# Side-chain chemistry at a helical site on ribosomal protein L7ae

A surface that mixes leucines with long, charged side chains poses a chemical dilemma: a binder must shield the hydrocarbon from water without stranding the polar groups beside it. The target here, 50S ribosomal protein L7ae from Bacillota, presents such a surface to a 66-residue minibinder.

Target sequence: MVNKILSLLGLARRAGKTVLGFDSTCAAMEKGRIRLVIMAGDTAVNTRKKMEKNCRRHNVPFYYLANREELGRAIGKKAQVVLGLPTHGLTGLIMKELTAYARAGGVAQRVPCEDDKK

Starting binder: PFENLSEEERDRVFDAFARLLAQGDPEAEEAYREYNENGGAESPQAAAAIHADFLRRYRRRRGEDQ

The two are predicted to dock like this:
Amino acid sequence: MVNKILSLLGLARRAGKTVLGFDSTCAAMEKGRIRLVIMAGDTAVNTRKKMEKNCRRHNVPFYYLANREELGRAIGKKAQVVLGLPTHGLTGLIMKELTAYARAGGVAQRVPCEDDKK
Amino acid sequence: PFENLSEEERDRVFDAFARLLAQGDPEAEEAYREYNENGGAESPQAAAAIHADFLRRYRRRRGEDQ
């Protein structure tokens, strides 16, 4: 299950459809260019809180997946903590697989939007 | 690497290949793994050409491009 998601992320990287890293993802999100955020499950707490706040502000769902080494390997790097994905057919497929992974007992979370915060 | 595919053509190639990966197609999974382990393509244009070649051969083996 997780290997399929990692493969789709690597394909998104090959397609030029990924934004890498916290600062770049936040900048793109401010411009409305991010539809999904993926974070490594071993992301530091302060980084997680900052990204979650930003995602809630912009109504962008996010999920935790794998660890930084596994995410990095999927996209051809040694490690990666944060990935941003734009509107694209691949993003839709990735979201579908993340939902299935979470239902199968995987560690993934959707960030509530502001309307769901309560 | 073929560099003259339009953005729309590249998107269609990536979408078609991604659907095979999402279905768990073992040939697509193996092809993707091999490309990734061998360094892969350096550009979206080169990657699109590689995956387009895979799709053409995949469809031929299955008789879908008769």
């Amino acid at each position: 299950m997780v290997n399929k998601i990692l493969s789709l992320l690597g394909l998104a990287r090959r397609a030029g459809k990924t934004v890498l890293g916290f600062d770049s993802t936040c900048a793109a999100m401010e411009k409305g260019r991010i539809r999904l955020v993926i974070m490594a499950g071993d992301t530091a707490v302060n980084t997680r809180k900052k990204m979650e706040k930003n995602c809630r502000r912009h109504n962008v769902p996010f999920y935790y997946l794998a660890n930084r080494e596994e995410l990095g390997r999927a996209i051809g790097k040694k490690a990666q903590v944060v990935l941003g994905l734009p509107t694209h057919g691949l993003t839709g497929l990735i979201m579908k697989e993340l939902t299935a992974y979470a239902r199968a007992g995987g560690v993934a979370q959707r960030v509530p939007c502001e309307d769901d915060k309560k | 690497p073929f560099e003259n595919l339009s953005e729309e053509e590249r998107d269609r190639v990536f979408d078609a290949f991604a659907r095979l990966l999402a279905q768990g197609d073992p040939e697509a999974e193996e092809a993707y793994r091999e490309y990734n382990e061998n360094g892969g393509a350096e550009s979206p244009q080169a990657a699109a050409a590689i995956h387009a070649d895979f799709l053409r051969r995949y469809r031929r083996r299955r008789g879908e491009d008769q």

Initially, binder helix 1 lies across target L8, L11, A15 and L90, with polar contacts to K4, K17 and H88. Helices 2 and 3 meet the target between S7 and A15. Each mutant is made from, and compared with, the working design, the best so far. All structures are computational predictions, and all outcomes are calculated from their interfaces rather than measured.

## The flanks of the leucine surface

The first mutant combines L to Y at position 21, P to M at 44 and A to I at 47. The original residues contact target S7 and L8, A15, and R14, respectively. Predicted binding is weaker. Binder Y21 adds contact with target K4 and a hydrogen bond to S7, and the other two keep their partners. However, binder Y32 and H51 lose hydrogen bonds to target L11 and R14, suggesting that the added bulk disturbs the fit.

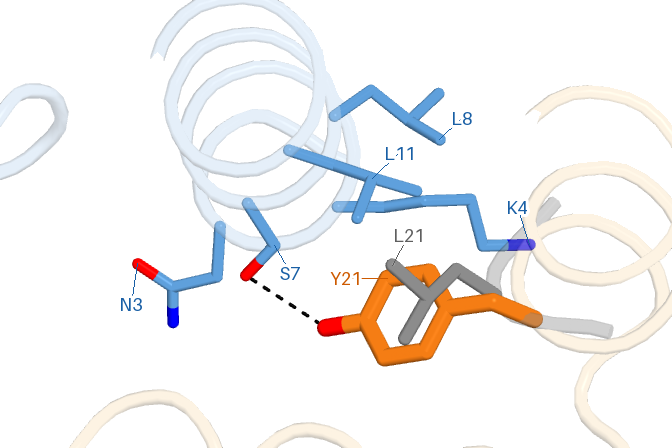
L to Y at position 21 near target K4, S7 and L8, with the old side chain gray, the new one orange and target residues blue. Here and below, any dashes link polar atoms that lie close in one sampled model; some don't hold up in repeat predictions, and the text doesn't count them.

Next come D to M at position 15, which grazes target G89, and Y to F at 35, which rests against target R14. The pair is computed to be favorable and enters the working design. Binder M15 lies against target G89 and L90, while F35 retains the arginine contact. Better nonpolar coverage is a plausible cause, although neither substitution is tested alone.

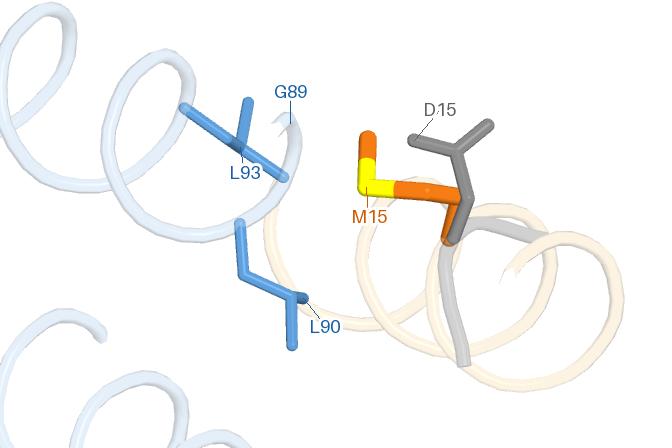
D to M at position 15, with target G89, L90 and L93.

S to W at position 43 replaces a loop residue at the fringe of target R14. Predicted binding is much weaker, and the binder cannot be placed reliably. The loop may lack room for an indole, but there are no dependable contacts to confirm this.

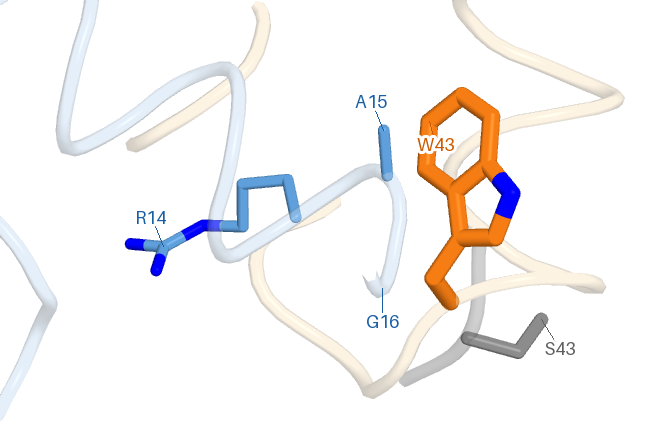
S to W at position 43, with target R14, A15 and G16.

D to Y at position 11 replaces a hydrogen-bond partner of target H88, while F to Y at 35 restores the hydroxyl near target R14. The combination is computed to be highly unfavorable, and no reliable complex emerges. Since the starting binder accommodates Y35, suspicion falls on position 11, without proof.

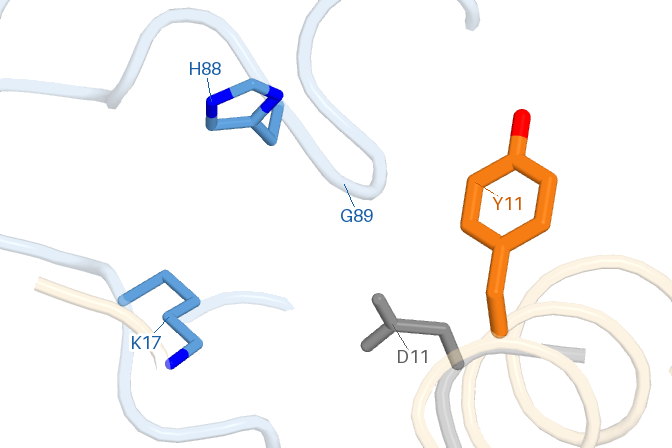
D to Y at position 11, with target K17, H88 and G89.

Binder F17, in helix 1, touches target L11. With F to P at position 17, predicted binding becomes far weaker and the binding arrangement is uncertain. Proline removes the aromatic ring and a backbone hydrogen-bond donor, so it probably damages both the contact and the helix.

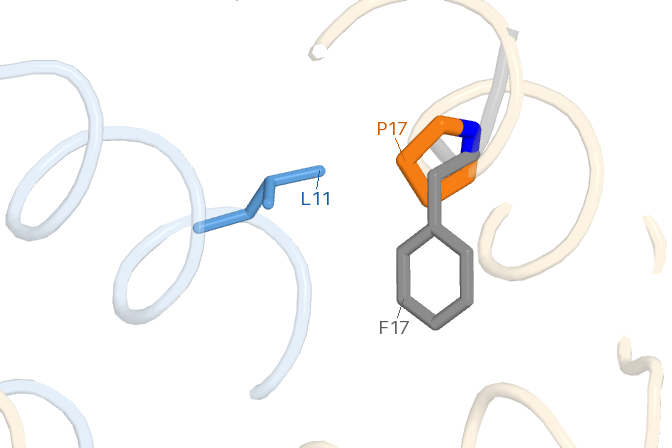
F to P at position 17, with target L11.

## Around target R14 and A15

F to D at position 35 exchanges the ring lying against target R14 for a carboxylate. Predicted binding is weaker. Binder D35 forms a salt bridge with that arginine, and binder Y32 gains contact with target G10 and R14 but loses its hydrogen bond to the L11 backbone. The ion pair may not repay the cost of stripping water from its charges.

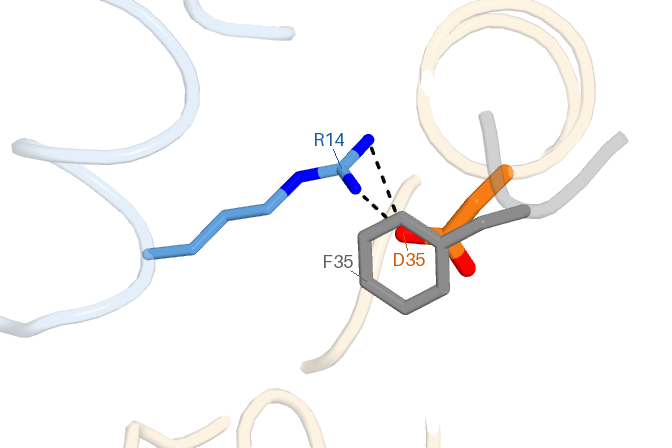
F to D at position 35, with target R14.

Another mutant pairs R to G at position 19, in marginal contact with target L93, with F to L at 35, against target R14. It is computed to be unfavorable. Binder L35 scarcely reaches the arginine, and Y32 trades hydrogen bonds with the target backbone at S7 and L11 for one at A74. Loss of the flat ring could be responsible, as could glycine loosening helix 1.

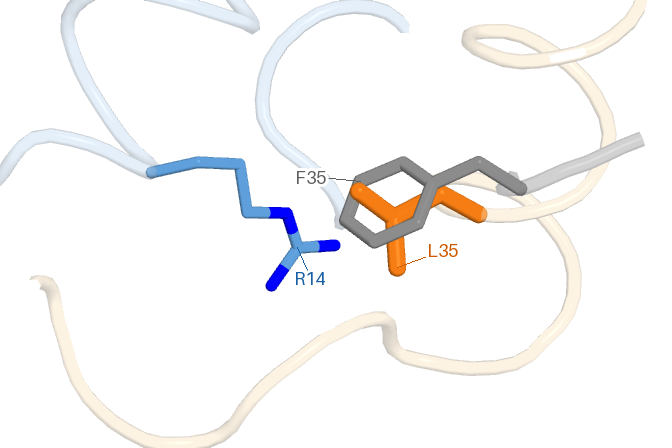
F to L at position 35, with target R14.

Binder F14 covers target L11 and A15. The substitution F to H at position 14 gives much weaker predicted binding. Histidine retains only the alanine contact, and binder H51 also loses contact with target L11. A smaller, more polar ring seems poorly suited to this hydrophobic patch.

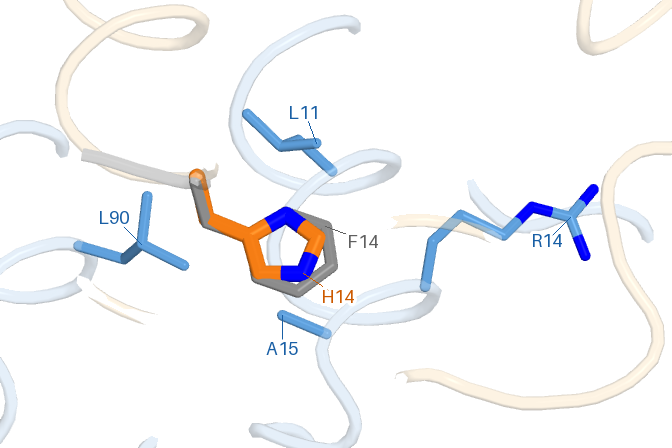
F to H at position 14, with target L11, R14, A15 and L90.

A to S at position 22, F to Y at 35 and N to E at 36 arrive together. Binder A22 touches target L93 and makes a backbone hydrogen bond with K4; binder F35 leans on target R14, to which N36 hydrogen-bonds. The set is computed to be strongly unfavorable. Serine and tyrosine add hydrogen bonds to target E97 and R14, respectively, but the L93 contact disappears and the new glutamate finds no lasting partner. The gains apparently fail to offset the losses, though no single substitution can be blamed.

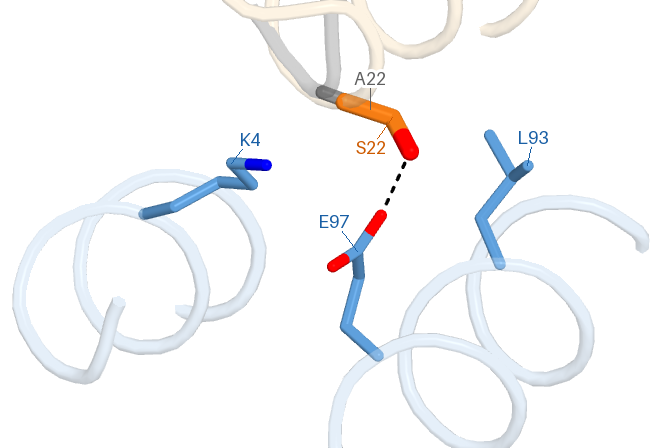
A to S at position 22, with target K4, L93 and E97.

## The helical face around target L11

H to F at position 51 alters a helix 3 residue that contacts target L11. Predicted binding is stronger, and the substitution is carried forward. Binder F51 keeps that contact, while binder F14 now also reaches target R14. The histidine has no hydrogen bond to the target in the preceding design, so a nonpolar ring probably suits the leucine at little cost.

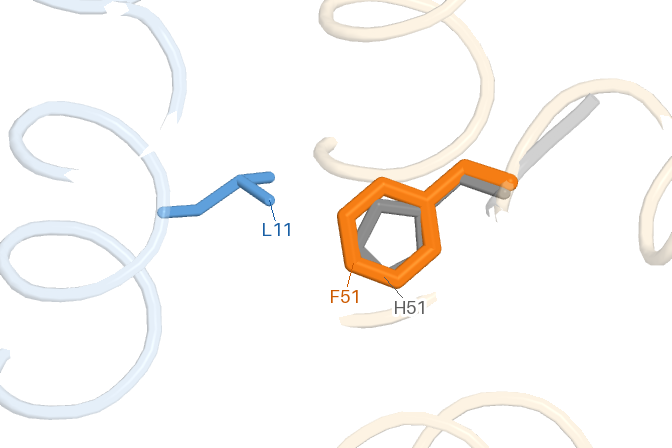
H to F at position 51, with target L11.

Binder Y32 rests on target S7 and hydrogen-bonds to the backbone of S7 and L11. Y to R at position 32 is computed to be very unfavorable. Arginine still touches and hydrogen-bonds to S7, but the L11 bond is lost, as is the salt bridge from binder E7 to target K17. A flexible, charged chain is likely a poor replacement for a ring against this helix.

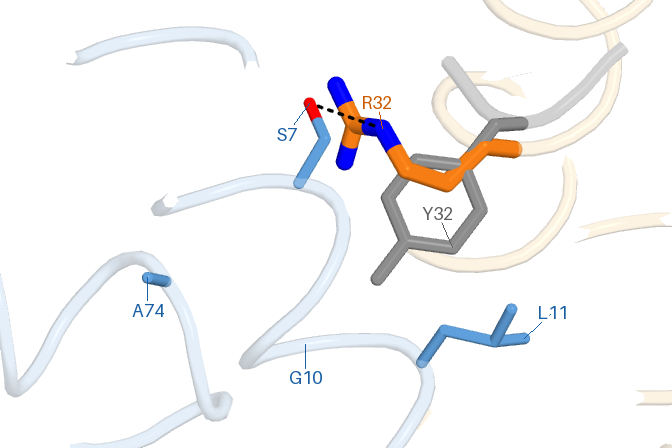
Y to R at position 32, with target S7, G10 and L11.

The next mutant carries F to M at position 14, Y to S at 32 and N to Q at 36. These replace the ring over target L11, R14 and A15, the ring beside S7, and a hydrogen-bond partner of R14. Predicted binding is far weaker. Methionine keeps target L11 and A15, whereas serine and glutamine make only glancing contacts. The combined loss of two aromatic surfaces and several hydrogen bonds probably accounts for the result.

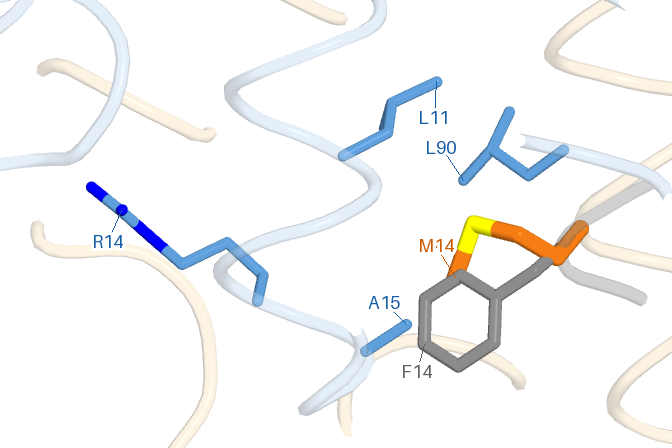
F to M at position 14, with target L11, R14 and A15.

L to V at position 21 is paired with P to Y at 44. The leucine only brushes target K4, S7, L8 and L11, and the proline sits against target R14 and A15. The computed effect is strongly unfavorable. Valine actually makes closer contact with target L8 and L11, while tyrosine keeps A15 but loses R14. These contacts do not readily explain so large a change.

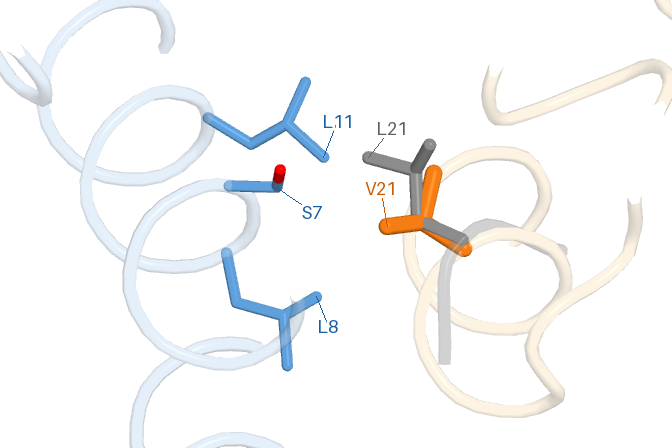
L to V at position 21, with target S7, L8 and L11.

F to D at position 14 replaces the ring covering target L11, R14 and A15, and is accompanied by A to M at 41, a loop position just within reach of R14. Much weaker binding is predicted. Both new residues make only faint contact, and binder Y32 loses its hydrogen bond to target S7. Placing a charge at the hydrophobic patch is the likelier cause.

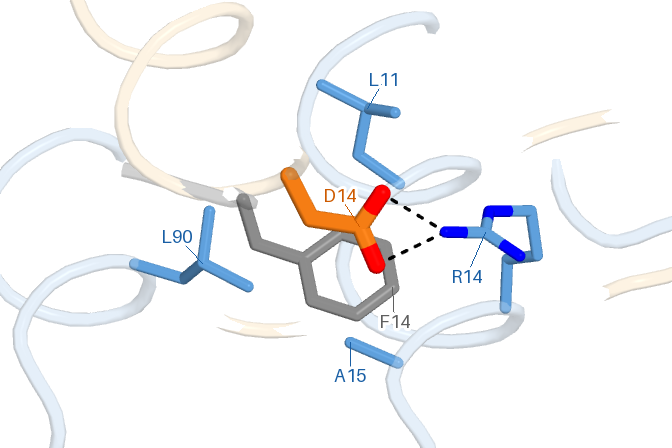
F to D at position 14, with target L11, A15 and L90.

P to S at position 1 and S to T at 6, neither in steady contact with the target, accompany Y to F at 32, which removes the hydroxyl bonded to the target backbone at S7 and L11. Predicted binding is stronger, and all three join the working design. The loop residues remain uninvolved, while binder F32 lies across target S7, G10 and L11. Closer ring contact may outweigh the hydrogen bonds, although its contribution is not isolated. The bridge from binder E7 to target K17 disappears, as in the preceding four mutants, so its loss alone is unlikely to explain their outcomes.

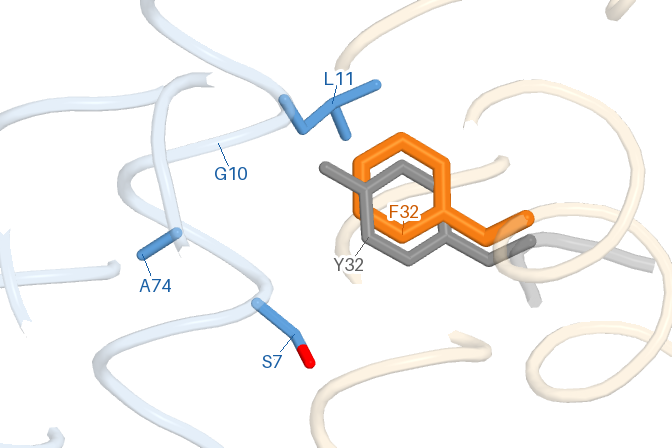
Y to F at position 32, with target S7, G10, L11 and A74.

F to G at position 14 deletes the side chain resting on target L11 and A15. This is computed to be highly unfavorable, leaving no trustworthy placement of the binder. Glycine presumably opens a cavity and makes helix 1 more flexible.

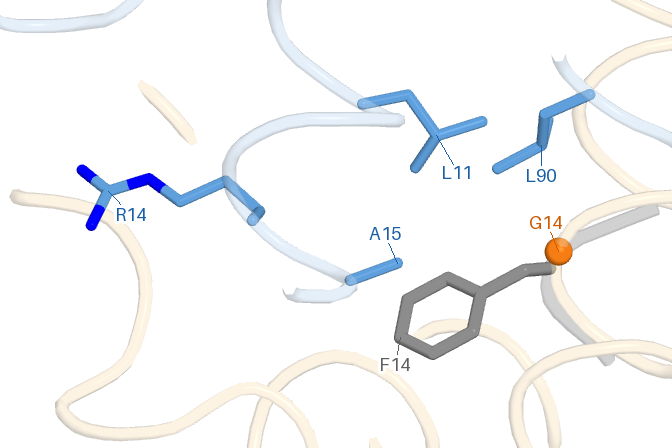
F to G at position 14, with target L11, R14 and A15.

## Target H88 to E97 and the neighboring helix

A to V at position 18 and A to E at 47 enlarge two alanines, the first lightly touching target L8, L11, L90 and L93, the second skimming R14. Predicted binding is much weaker. Valine contacts target L90 and glutamate forms a salt bridge with R14, but the binder sits differently on the target. The previous arrangement may lack space for one or both side chains.

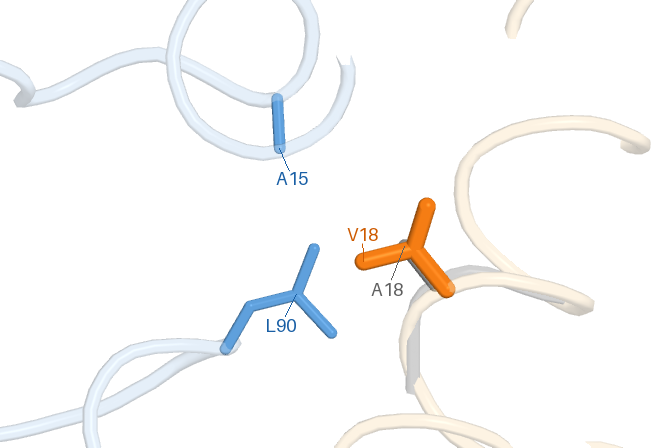
A to V at position 18, with target A15 and L90 and the old binder superimposed on the new pose.

A to Q at position 22, beside target K4 and L93, comes with F to L at 32, over target S7, G10 and L11. The pair is computed to be very unfavorable. Glutamine keeps the backbone bond to target K4 and exchanges L93 for a hydrogen bond to E97, while leucine retains only S7. Again, a polar gain seems insufficient to replace lost nonpolar contact.

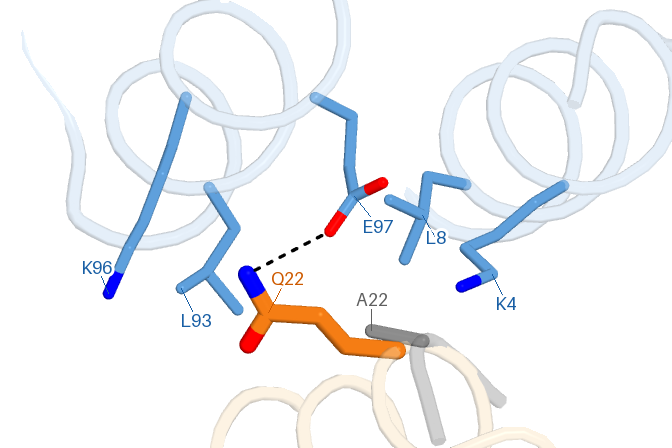
A to Q at position 22, with target K4, L93 and E97.

D to L at position 11, A to I at 47 and F to M at 51 alter residues that respectively hydrogen-bond to target H88, graze R14 and cover L11. Predicted binding is far weaker. The new leucine has no stable partner, isoleucine meets target R14, and methionine retains target L11. Binder M15 and F17 lose contact with target G89 and L11, respectively, suggesting that helix 1 is less well seated.

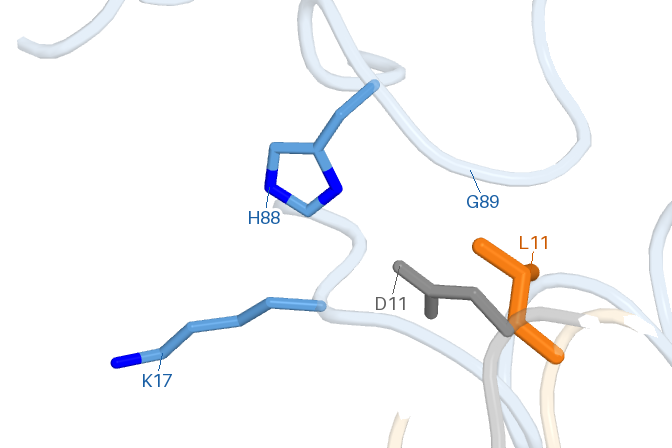
D to L at binder position 11, with target K17, H88 and G89.

## The interface as a whole

The best design overall carries P to S at position 1, S to T at 6, D to M at 15, Y to F at 32 and 35, and H to F at 51. Its interface is modelled with confidence, and its predicted binding is much stronger than that of the starting binder.

Final binder: SFENLTEEERDRVFMAFARLLAQGDPEAEEAFREFNENGGAESPQAAAAIFADFLRRYRRRRGEDQ

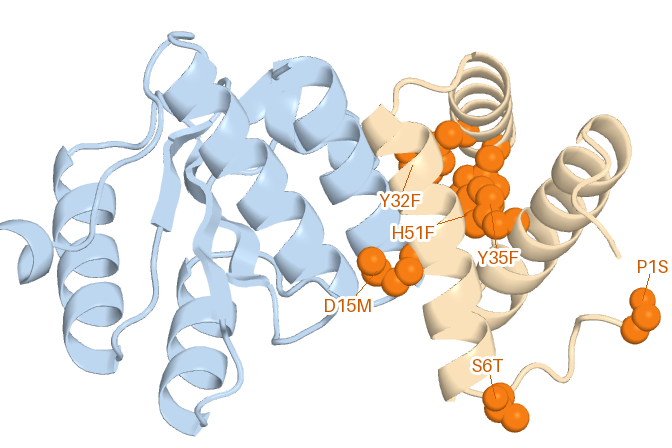
The final complex, with the target pale blue, the binder pale orange and side chains that differ from the start as orange spheres.

The predictions favor aromatic, nonpolar coverage of target L11 and its neighbors, supplied by phenylalanines at binder positions 14, 17, 32 and 51. Single substitutions support this most directly at 14 and 51. Around that center, the favored design places M15 against target G89 and L90, F35 against target R14 and P44 against target A15. It keeps short polar side chains, D11 and N36, for hydrogen bonds to target H88 and R14, and small residues at 18, 22, 43 and 47, although most of these preferences rest on combined substitutions.

The predictions disfavor small or polar replacements for binder F14, proline at 17, arginine at 32 and tryptophan at 43. They also argue against pursuing new salt bridges or hydrogen bonds with target R14 or E97 at the expense of an existing close, nonpolar fit.